Interviewer: The target is an SCP domain-containing protein from Haemonchus placei: MYTNDLVWSDEWAKKALDWAKSPEYSENVDPDLVVAGRRLIDNASDKPVWKKILDVLEDQFDEAEAELESLPPGTVYGCSGYMGTRNTKDDYVTAVCLYEKQ

The starting antibody Fv, numbered sequentially along each chain, is: VH: QVQLVQSGAEVKKPGASVKVSCKASGYTFTLTRTSWVRQAPGQGLEWMGWIFLKKVKPSYNQKLQGRVTMTTDTSTSTAYMELRSLRSDDTAVYYCARGEDFFYDFLDYWGQGTLVTVSS VL: DIVMTQSPDSLAVSLGERATINCKSSQSLVSSTGSNIYVTWYQQKPGQPPKLLIYWADTRASGVPDRFSGSGSGTDFTLTISSLQAEDVAVYYCQSSFRGIWTFGQGTKLEIK

How does it sit?

Designer: Every structure and outcome here is a prediction from modeled complexes, not a measurement. The heavy chain covers the target's helical W19 and P23, with heavy F102 reaching strand residues including A36, T94 and V96. The light chain meets an acidic helical stretch of the target, from D55 to E65.

Interviewer: What does heavy F52→Y + light S97→D do?

Designer: Predicted affinity decreases. In CDR-H2, F52 rests against target W19 and V34, which tyrosine only grazes. In CDR-L3, aspartate puts negative charge near target E63. Either could be responsible.

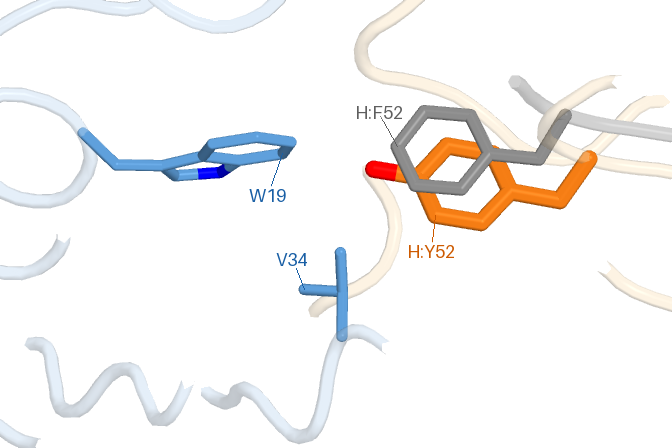
Heavy F52→Y beside target W19 and V34, with the old side chain gray, the new orange and the target blue. In every panel, a dashed line is a polar contact in that particular model; the text goes by what most predictions agree on, which may be fewer bonds.

Interviewer: And heavy K55→D + light S32→I?

Designer: That underperforms in silico. CDR-H2's K55 loses its salt bridge to target D32, and aspartate faces the like-charged D30, a plausible cost. In CDR-L1, isoleucine trades serine's hydrogen bond to target D62 for contact with D59 and D62.

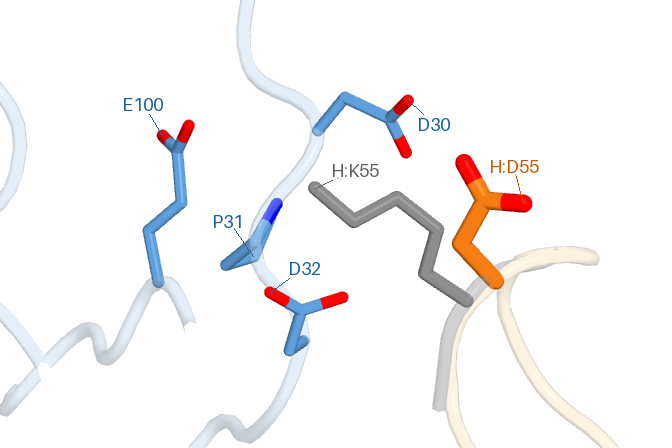
Heavy K55→D with target D30, P31 and D32.

Interviewer: What about light S32→V alone?

Designer: It is more likely to bind, by the model, and becomes the baseline. Valine gives up the same hydrogen bond but nestles against target E58, D59 and D62, its backbone bonding to D59. Even acidic side chains offer carbon stems for a small hydrophobic group to cover, which may explain the gain.

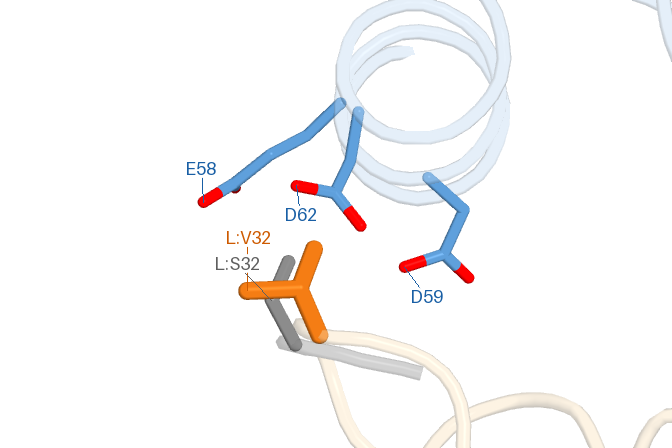
Light S32→V with target E58, D59 and D62.

Interviewer: Next is heavy L31→Y + light F98→D.

Designer: Predicted affinity increases, so both are kept. In CDR-H1, tyrosine retains leucine's contacts with target W19, P23 and S26 and adds a hydrogen bond to W19's backbone. CDR-L3's D98 sits near the like-charged target E63, so tyrosine seems the likelier contributor, though it isn't isolated.

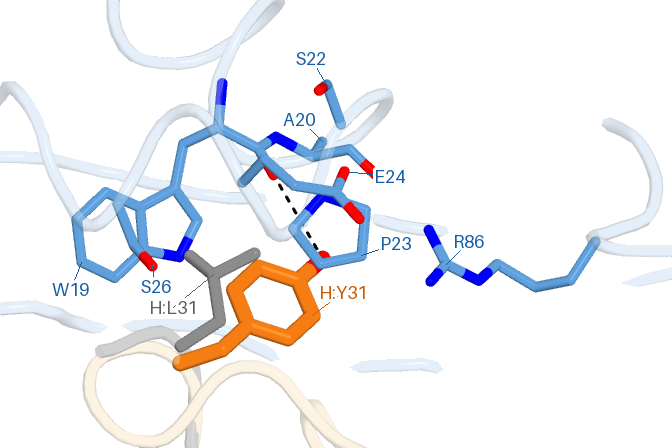
Heavy L31→Y with target W19, P23 and S26.

Interviewer: How does heavy K57→Y fare?

Designer: It underperforms the baseline in silico. This CDR-H2 lysine has no stable target contact, and tyrosine merely brushes target E67. Heavy Y31 and K55 lose hydrogen bonds to the target backbone, though the local contacts don't explain why.

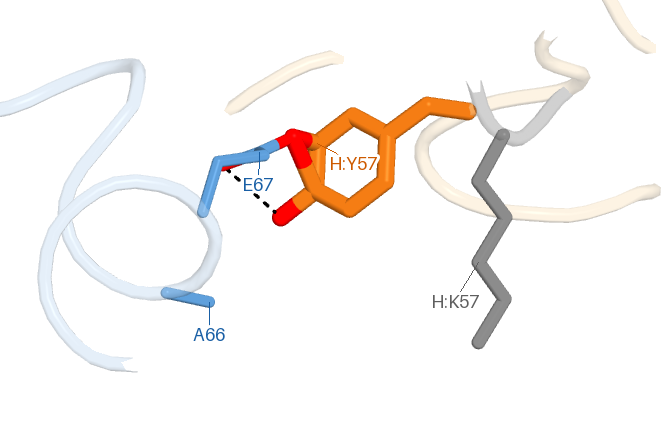
Heavy K57→Y near target A66 and E67, with the old binder overlaid on the new pose.

Interviewer: And heavy T30→M?

Designer: Predicted affinity decreases sharply. This CDR-H1 threonine touches and hydrogen-bonds to target S26. Methionine, longer and without a hydroxyl, only skims target V29, and the pose shifts. The short polar side chain probably helps seat the loop.

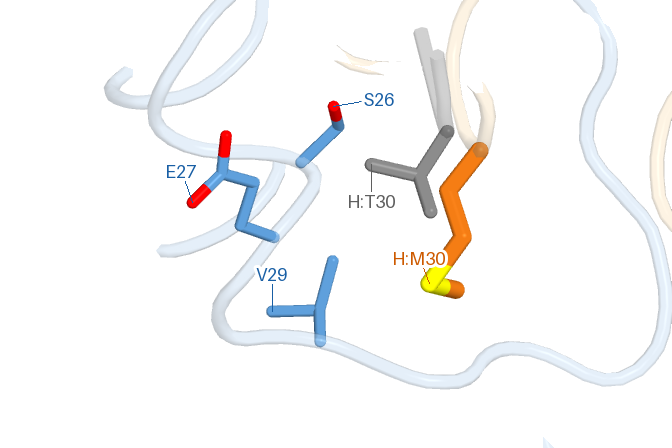
Heavy T30→M with target S26, E27 and V29.

Interviewer: What comes of heavy L53→Q + light N36→I?

Designer: Predicted affinity is about unchanged, and the baseline stays. In CDR-H2, glutamine exchanges leucine's packing against target W19 and P31 for a hydrogen bond to V29's backbone. CDR-L1's isoleucine settles against target R39, while heavy T30 loses target S26. Gains and losses may cancel.

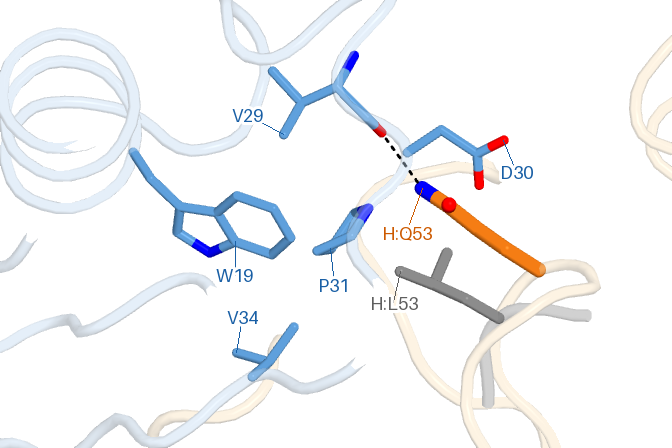
Heavy L53→Q with target W19, V29 and P31.

Interviewer: Now light D98→K?

Designer: It performs about equally in silico and isn't kept. The like-charge pairing with target E63 disappears, but lysine hardly reaches that residue, and heavy T30 again loses target S26. Positive charge here is apparently not enough by itself.

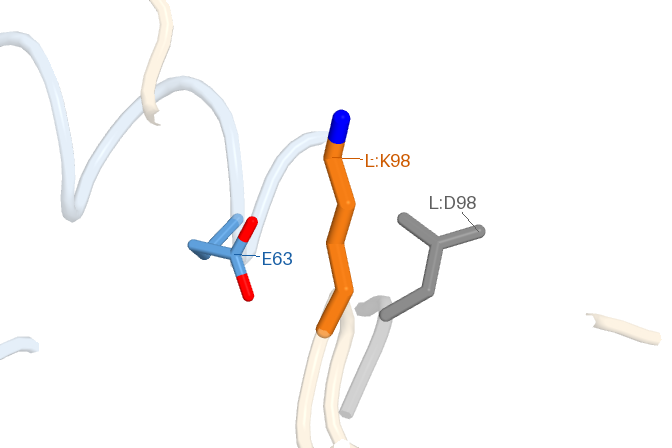
Light D98→K beside target E63.

Interviewer: This round has heavy F103→N + light D98→R + light R99→K.

Designer: The combination outperforms in silico and becomes the baseline. Light R98 forms salt bridges with target D62 and E63, perhaps because arginine's broad charged tip can span both. Light K99 keeps the bridge to D62 and adds E65. In CDR-H3, asparagine replaces phenylalanine's packing against target R38 with a hydrogen bond to its backbone and contact with G37. The credit can't be divided.

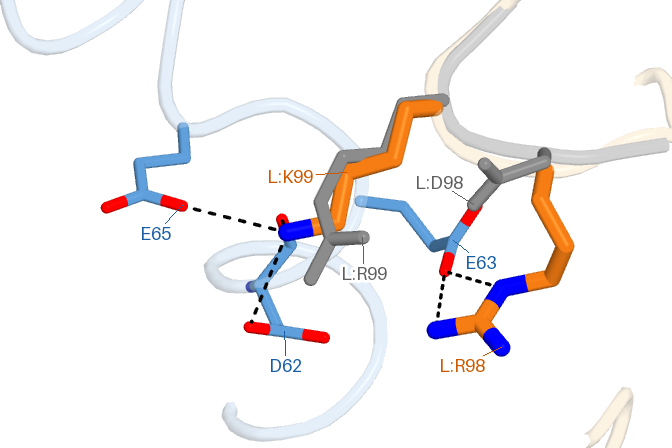
Light R99→K + light D98→R with target D62, E63 and E65.

Interviewer: What about heavy F102→D + light K99→N?

Designer: It is far less likely to bind, by the model, which cannot place it reliably. The substitutions remove CDR-H3's ring from target A20, A36, G37, R38, T94 and V96, and the charge that pairs with target D62 and E65. Both losses could matter.

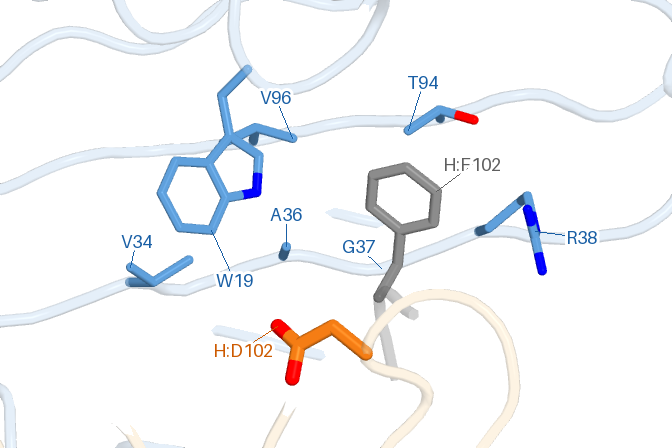
Heavy F102→D overlaid on the baseline pose, with target A36, R38, T94 and V96.

Interviewer: And heavy F52→L + light R98→G?

Designer: Predicted affinity falls steeply. Leucine still touches target V34 but loses W19, while glycine forfeits the salt bridges to target D62 and E63. Both chains lose contacts, so neither substitution can be singled out.

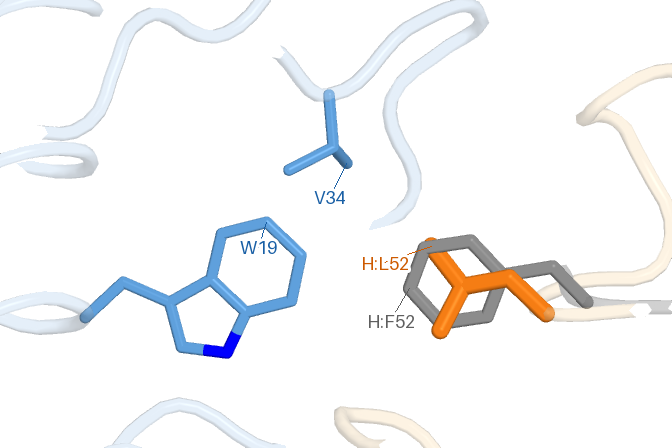
Heavy F52→L with target W19 and V34.

Interviewer: How about heavy F52→R + heavy K55→D + heavy F102→V?

Designer: That underperforms by a wide margin in silico, and the pose moves. Arginine bonds to target V34's backbone but abandons the packing against W19. Aspartate loses lysine's bridges to target D32 and E100. Valine keeps target G37, R38 and T94 but misses A20, A36 and V96, presumably being too small.

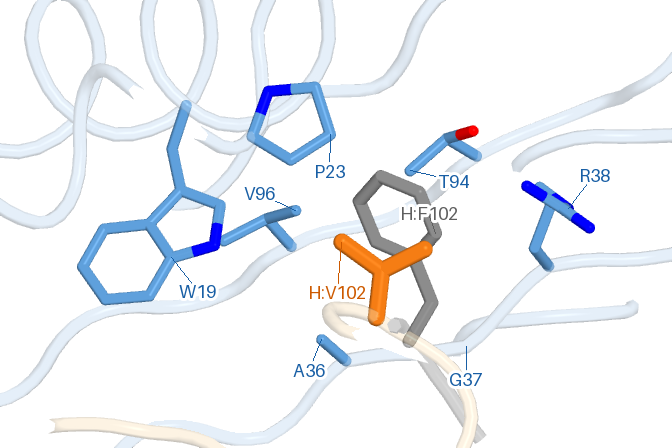
Heavy F102→V with target A36, G37, R38, T94 and V96.

Interviewer: Then heavy Y31→P + light S35→N + light S97→D?

Designer: This is less likely to bind, by the model. Proline still lies against target W19 and P23 but, lacking both a hydroxyl and a backbone NH, loses tyrosine's hydrogen bonds to target W19, A20 and S26. CDR-L1's N35 gains one to target D55, while D97 again brings like charge near target E63.

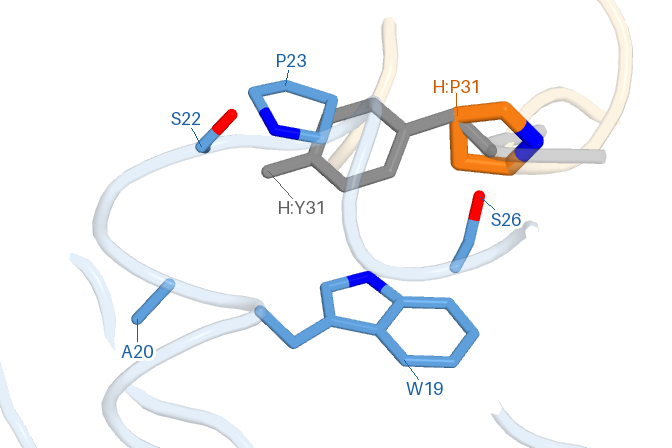
Heavy Y31→P with target W19, A20, P23 and S26.

Interviewer: What happens with heavy T28→Q + heavy Y31→K?

Designer: Predicted affinity decreases. In CDR-H1, glutamine loosens threonine's contact with target P23 and E27. Lysine stays against target W19 and P23 and bonds to S26's backbone, but the bonds to W19 and A20 vanish. Covering this patch may not suffice without them.

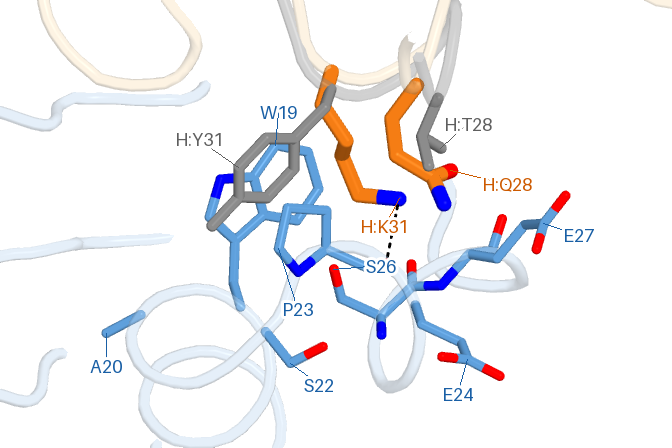
Heavy Y31→K + heavy T28→Q with target W19, A20, P23, S26 and E27.

Interviewer: And heavy F102→Y + light S35→Y?

Designer: The pair is much less likely to bind, by the model. The pose shifts, with heavy Y102 leaving the target's strands for W19 and P23. Light Y35 meets target I41, where serine had only glancing contacts. Either the added hydroxyl or the light chain's new bulk might displace the antibody.

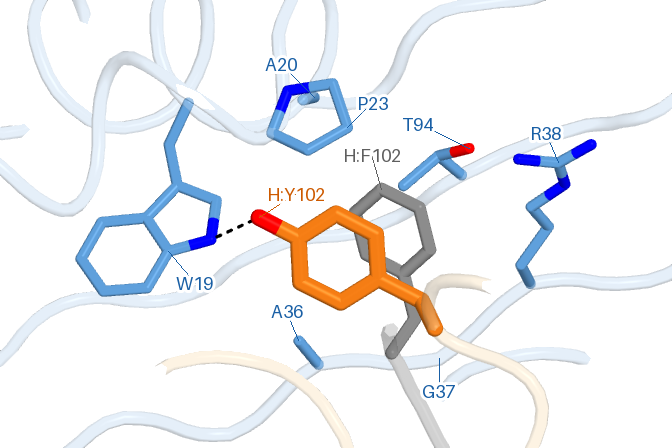
Heavy F102→Y with target W19, P23, A36 and T94.

Interviewer: What does light N36→Q do?

Designer: Predicted affinity holds roughly steady, so the baseline stands. Both amides lie against target R39, and the extra length seems to add little.

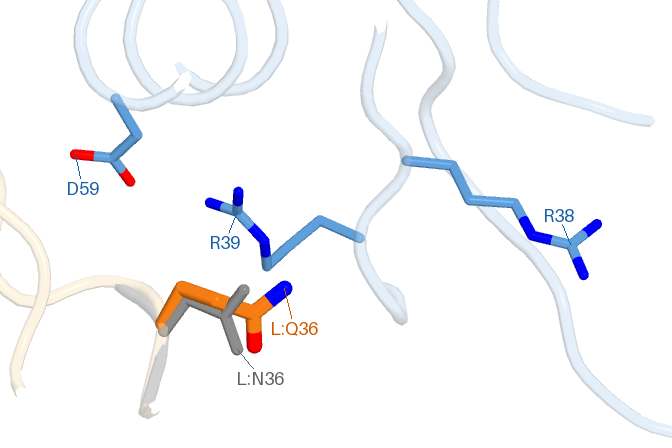
Light N36→Q with target R38, R39 and D59.

Interviewer: Which design is best overall?

Designer: The one carrying heavy L31→Y + heavy F103→N + light S32→V + light F98→R + light R99→K. It far outperforms the start in silico, with a confidently modeled interface: VH: QVQLVQSGAEVKKPGASVKVSCKASGYTFTYTRTSWVRQAPGQGLEWMGWIFLKKVKPSYNQKLQGRVTMTTDTSTSTAYMELRSLRSDDTAVYYCARGEDFNYDFLDYWGQGTLVTVSS VL: DIVMTQSPDSLAVSLGERATINCKSSQSLVSVTGSNIYVTWYQQKPGQPPKLLIYWADTRASGVPDRFSGSGSGTDFTLTISSLQAEDVAVYYCQSSRKGIWTFGQGTKLEIK

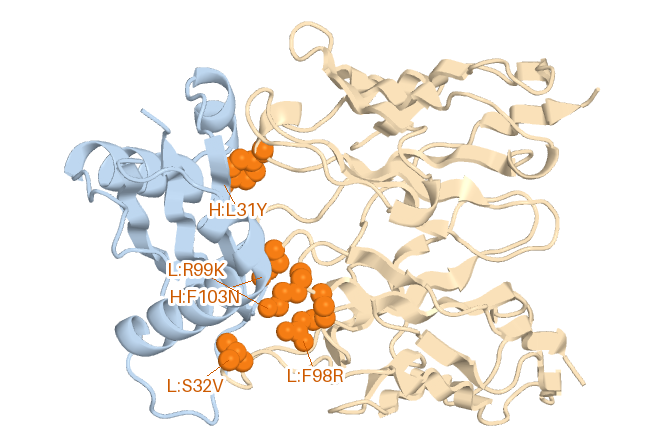
The final complex, with the target pale blue, the binder pale orange and changed side chains as orange spheres.

Interviewer: So what does this target want from a binder?

Designer: Around target W19 and the neighboring strands, the predictions favor phenylalanines at heavy 52 and 102, with tyrosine at heavy 31 to pack and hydrogen-bond. They favor threonine at heavy 30 for target S26, lysine at heavy 55 for target D32, and asparagine at heavy 103 for target R38's backbone. Along the acidic helix, they favor a small hydrophobe at light 32 and basic residues that form salt bridges, R98 and K99 on the light chain. They disfavor methionine at heavy 30, tyrosine at heavy 57, aspartate at heavy 55 or light 97, and replacing either phenylalanine, though the evidence on those aspartates and phenylalanines comes only from combined substitutions.